# Tuning a nanobody against an AMP-binding enzyme C-terminal domain

The nanobody covers a helix, the loop that follows it and the exposed edge of a neighboring strand. The target is an AMP-binding enzyme C-terminal domain-containing protein from Gammaproteobacteria, possibly just one domain of it. All structures and binding effects here are computed rather than measured, and they could be mistaken.

Target: MQEHPAVLESGVVGLTDEHNLIKPVAYIVLKDGFTPSPELVLELQTFVRENTAPYKYPRRIEFVDALPKTATGKIQRFKLREM

Starting nanobody: QVQLQESGGGLVQPGGSLRLSCAASGDTSRISLMGWYRQAPGHQRELVAVKSNNPFTHYTESVKGRFTISRDNARKMVYLQMNSLKPEDTAVYYCNALYMRAHPGYYDFYEYWGQGTQVTVSS

Numbering is sequential along each chain, with no antibody scheme. Initially, binder CDR3 residues G105, Y107 and F109 pair backbone to backbone with target F63, I61 and R59. CDR2 lies against the helix around target E39, while binder Y37, N96 and E111 engage target R49. Each variant is compared with the baseline, the best design so far, and mutations always refer to the binder.

## The strand edge and the helix beside it

In the S52G/N96G/Y106A/F109Y variant, predicted recognition of the target is far poorer than in the starting baseline. The glycines give up hydrogen bonds to target E39 and R49, and alanine no longer reaches target R60 and E62. In a different pose, Y109 hydrogen-bonds to the target I61 backbone instead of pairing with R59.

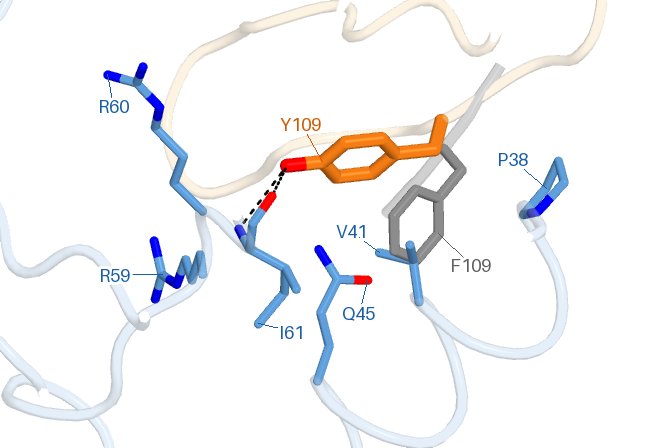
F109Y in superposed models near target V41, Q45 and R59, with the old side chain gray, the new one orange and target residues blue. In every panel, a dashed line is a polar contact in that particular model; the discussion ignores those that don't recur across predictions.

Predicted affinity after S32N/F56S/Y106R/Y110R stands far below the baseline's. No reliable pose emerges. Serine removes the ring that covered target E39, L42, E43 and T46, and R106 may be repelled by target R60.

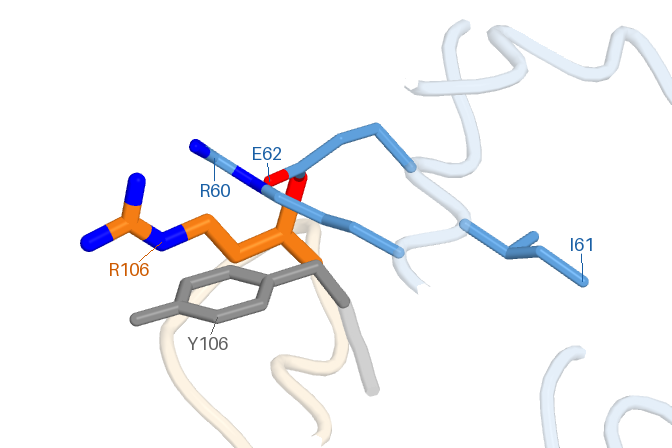
Y106R with target R60, I61 and E62.

S52G/L98R is classed as strongly affinity-reducing in the prediction. R98 hydrogen-bonds to target Q45 but brings a positive charge close to target R49, a likely penalty. The bonds from binder S52 to target E39 and binder T60 to target E50 also disappear.

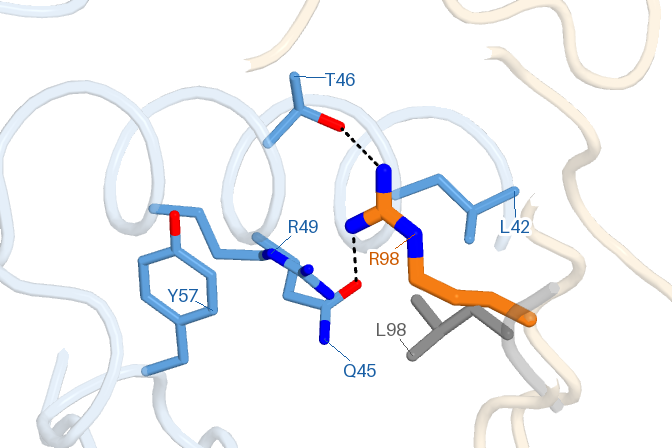
L98R with target Q45, T46 and R49.

With M100I/G105W/Y106H/Y107N, modelled recognition is much poorer, and the binder has no dependable placement. Binder M100 and Y107 both rested on target V41, and a small polar asparagine probably covers that greasy spot badly.

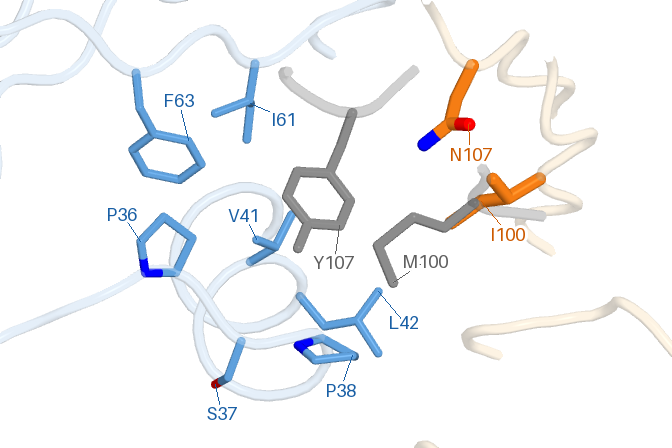
Y107N and M100I, superposed on the baseline pose, with target P38, V41, L42 and F63.

Expected affinity after S52I/Y107M falls far below the baseline's, again with no trustworthy pose. Isoleucine cannot keep serine's hydrogen bond to target E39, and methionine, though hydrophobic, lacks the flat ring that lay against target V41 and F63.

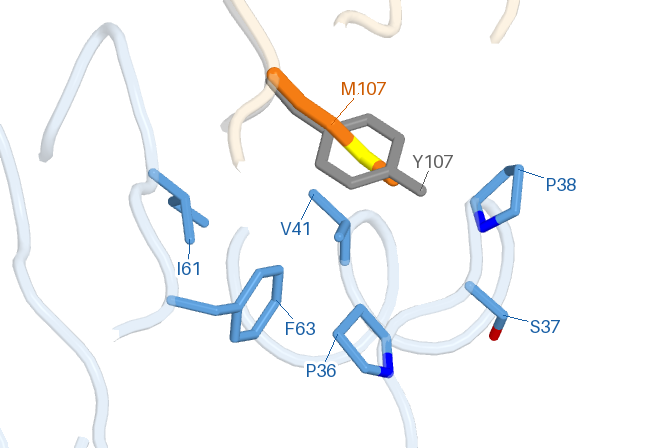
Y107M with target V41, I61 and F63.

S52N/F109Y comes out as strongly affinity-reducing in the model. The binder docks differently, with N52 leaving target E39 for the F63 backbone. Y109 again bonds to the target I61 backbone and loses the R59 pairing, suggesting that the original site has little room for a hydroxyl.

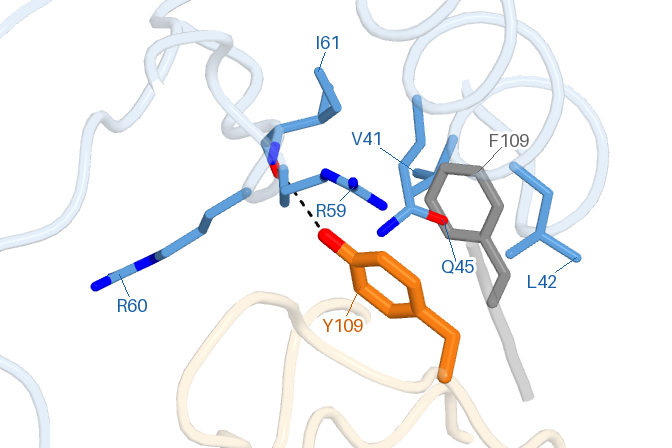
F109Y in superposed models, with target V41, L42, Q45, R59 and I61.

In the D108L/F109L variant, predicted recognition is far poorer, and the docking is uncertain. Position 108 loses an acid beside target R60. Leucine at 109 may underfill the space that phenylalanine occupied between helix and strand.

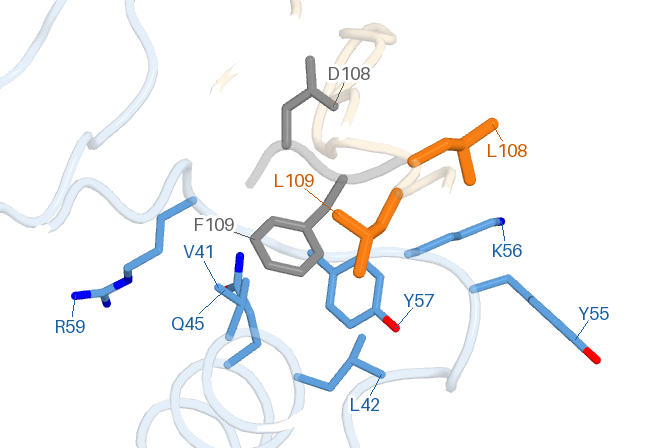
F109L and D108L with target V41, Q45, Y57 and R59.

## Around the interface's charged residues

Computed affinity after N54T/E111L stands far below the baseline's, with no settled pose. Binder N54 only grazed target E39, whereas E111 formed a salt bridge with target R49. Losing that charge pair is the likelier cause, though it is not tested alone.

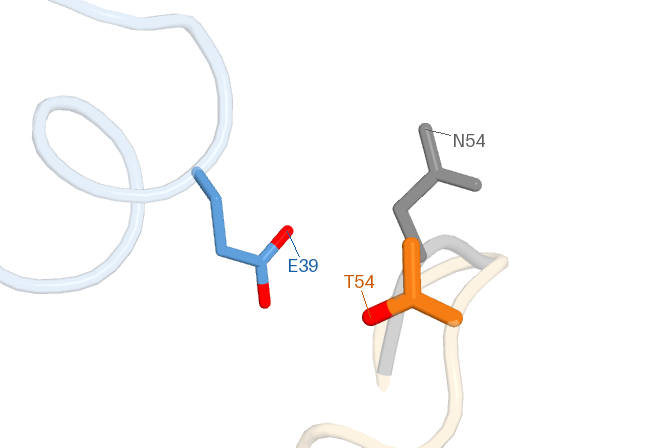
N54T, superposed on the baseline pose, with target E39.

S52W/F56K/G105T/F109Y is predicted to be strongly affinity-reducing, and no credible complex forms. The mutations disturb CDR2's contacts with target E39 and both ends of the paired CDR3 segment, so blame cannot be assigned.

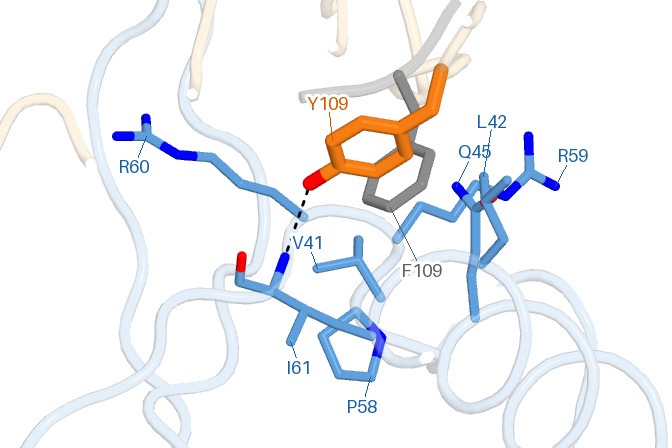
F109Y with target V41, Q45, R59 and I61.

With A102E/F109L, modelled recognition is much poorer and the pose is unresolved. Binder A102 had no stable contact to lose. That points toward the missing ring at 109, although the added charge could also matter.

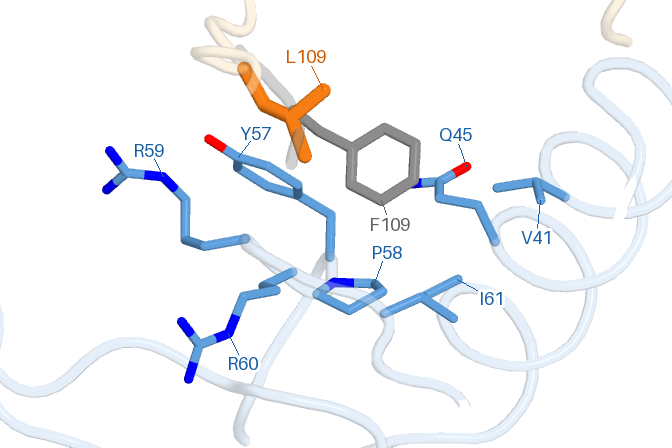
F109L, superposed on the baseline pose, with target V41, Q45, R59 and I61.

Predicted affinity after S32E/L33I/S52N/Y107F is far below the baseline's. F107 keeps its contacts with target V41 and F63 and its pairing with I61, so the trouble may lie elsewhere. N52 loses the bond to target E39, and binder E111 loses its salt bridge to target R49, although binder D108 gains one to target R60.

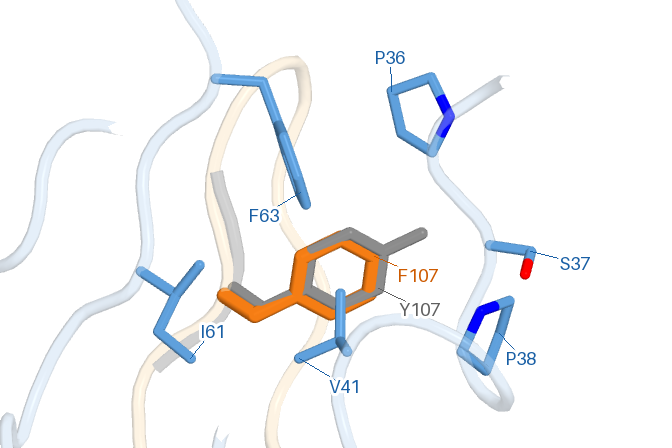
Y107F with target P38, V41, I61 and F63.

S32N/Y107D is classed as strongly affinity-reducing by the calculation, which finds no convincing pose. Aspartate would put a charge where tyrosine covered target V41 and F63, probably a costly exchange.

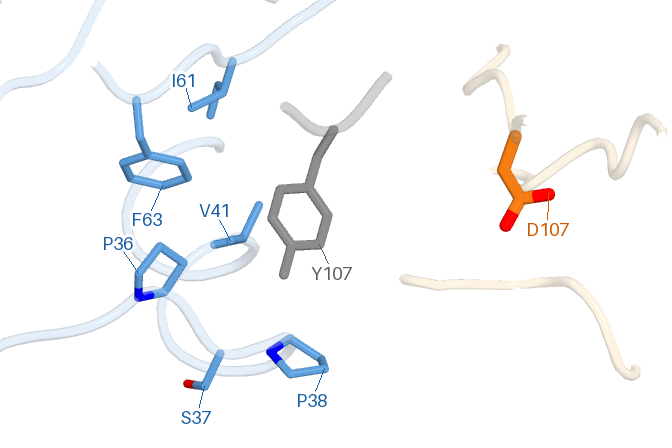
Y107D, superposed on the baseline pose, with target V41, I61 and F63.

In the A102Q/E111D variant, predicted recognition is improved over the baseline, and both mutations carry forward. The shorter D111 keeps the salt bridge to target R49 but leaves target Y57, which binder Y37 now contacts. Binder D108 forms a salt bridge with target R60, while Q102 only brushes target P38. Better charge pairing may explain the gain, but neither mutation is isolated.

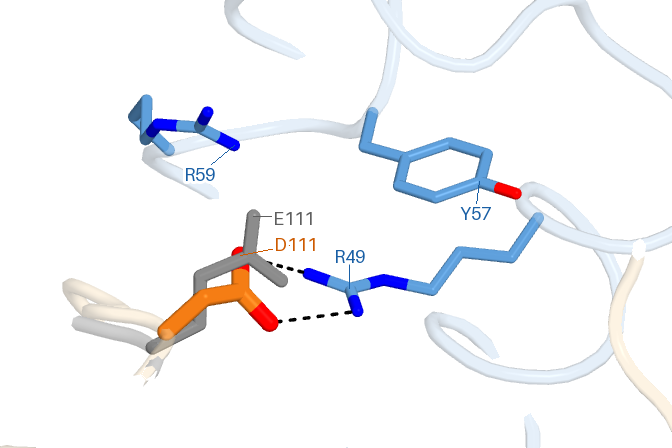
E111D with target R49, Y57 and R59.

## The CDR3 tip and its neighbors

Predicted affinity after P104G/G105L/Y106I/Y110T stands above that of the A102Q/E111D baseline, and all four mutations carry forward. L105 retains the backbone pairing with target F63 and adds side-chain contact with P36 and F63. I106 takes over tyrosine's place against target R60 and E62, while G104 and T110 make no lasting contact.

Nearby, binder Y107 reaches target S37, though binder M100 leaves target V41. Leucine's added hydrophobic cover is a plausible contributor, and isoleucine generally suits a strand, but the credit belongs to the set.

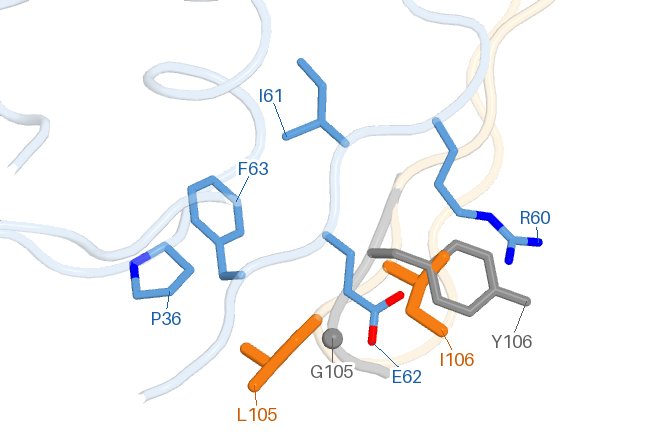
G105L and Y106I with target P36, R60, E62 and F63.

F56N/D108Y is predicted to be strongly affinity-reducing against this updated baseline. Y108 still lies against target R60 but cannot form the salt bridge. N56 slips from target E43 toward E50, and the hydrogen bonds from binder Y37 to target R49 and binder N54 to target E39 are lost.

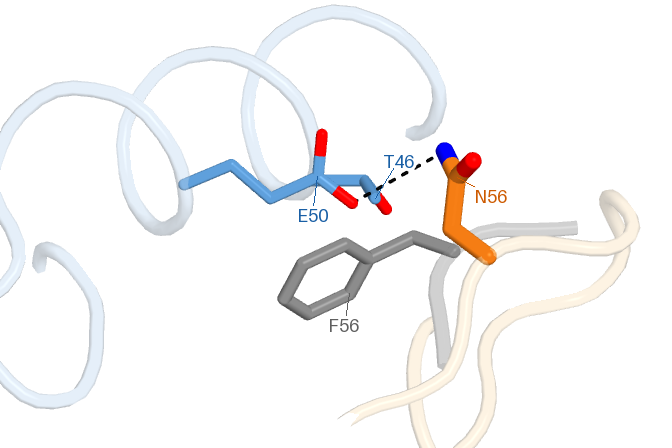
F56N in superposed models, with target T46 and E50.

With F56Y/Y107L, modelled recognition is far poorer and the binder shifts. Y56 moves from target E43 and T46 to A53 and P54. L107 keeps its pairing with target I61 but abandons S37, P38, V41 and F63, suggesting that leucine cannot stand in for the ring.

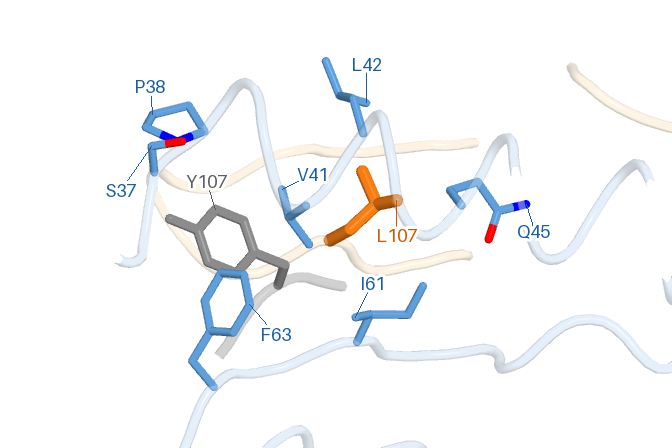
Y107L with target P38, V41, L42, Q45, I61 and F63.

## The helix face and the groove beside it

Expected affinity after L33R/F56M/I106K/F109N stands far below the baseline's. N109 keeps the backbone pairing with target R59 and hydrogen-bonds to Q45, but no longer nestles against V41 and I61. M56 loses target E43, and K106 touches target E62 but not R60. A new hydrogen bond apparently cannot offset so much lost packing.

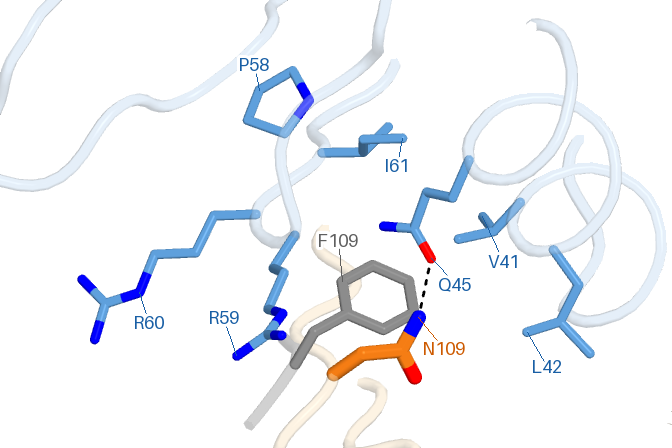
F109N with target V41, Q45, R59 and I61.

S32M/I106H/F109D/D111Q is classed as strongly affinity-reducing in the model, with no reliable pose. Aspartate puts a charge into the largely nonpolar site at 109, and glutamine removes the charge that paired with target R49. Either could be damaging.

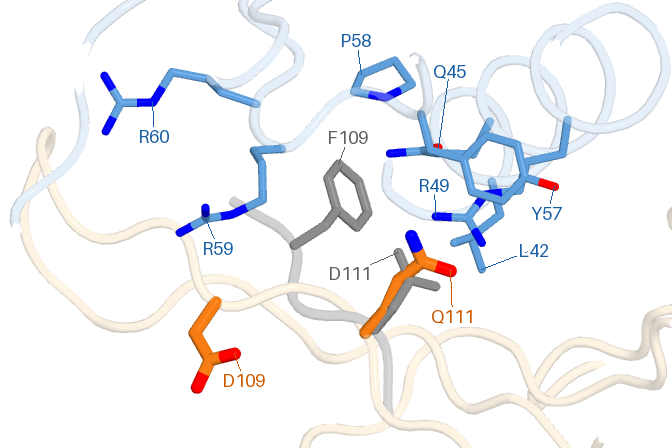
F109D and D111Q, superposed on the baseline pose, with target Q45, R49 and R59.

In the S32T/S52R variant, predicted recognition is far poorer than in the baseline. T32 gains a hydrogen bond to target Q45, and R52 gains one to target T46, where serine merely skimmed L42. However, binder N54, F56 and T60 lose their contacts with target E39, E43 and E50, respectively. The long arginine may be pushing CDR2 out of place.

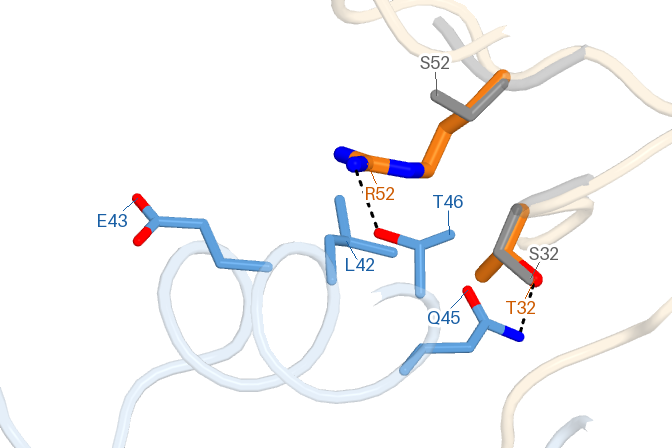
S52R and S32T in superposed models, with target L42, E43, Q45 and T46.

## The interface as a whole

The best design is A102Q/P104G/G105L/Y106I/Y110T/E111D, with every change in CDR3. Its interface is modelled with confidence, and it is predicted to bind far better than the starting nanobody.

Final nanobody: QVQLQESGGGLVQPGGSLRLSCAASGDTSRISLMGWYRQAPGHQRELVAVKSNNPFTHYTESVKGRFTISRDNARKMVYLQMNSLKPEDTAVYYCNALYMRQHGLIYDFTDYWGQGTQVTVSS

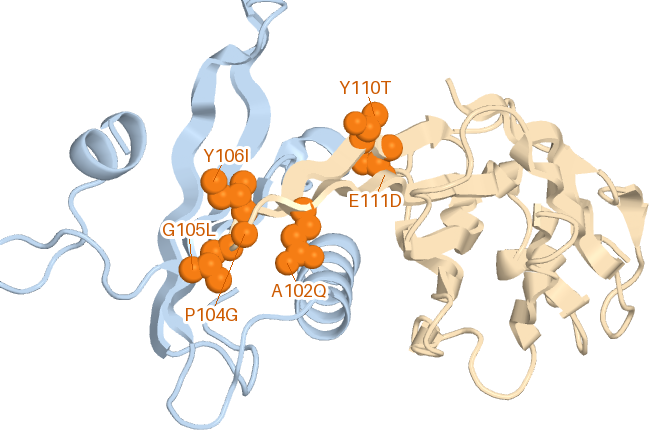
The final complex, with the target pale blue, the binder pale orange and the mutated side chains as orange spheres.

The predictions favor a CDR3 that extends the target's sheet, with binder positions 105, 107 and 109 paired to target F63, I61 and R59. The preferred side chains are leucine at 105 over target P36 and F63, tyrosine at 107 over P38, V41 and F63, and phenylalanine at 109 among V41, Q45 and I61. Isoleucine at binder 106 fits against target R60 and E62. Every variant that replaces binder Y107 or F109 fares much worse, although each carries other mutations too.

Around that core, the models favor acids at binder 108 and 111, facing target R60 and R49. Along the helix, they favor a small serine at binder 52, phenylalanine at 56 against target E43 and T46, and an uncharged leucine at 98. Hydrogen-bonding side chains complete the interface: binder Y37 to target R49, binder N54 to target E39, and binder H58 and T60 to target E50.

The predictions argue against positive charge beside the target's arginines, small polar or charged residues in place of the rings, and bulk at binder 52. They also discourage gaining a hydrogen bond at the expense of established packing or a salt bridge.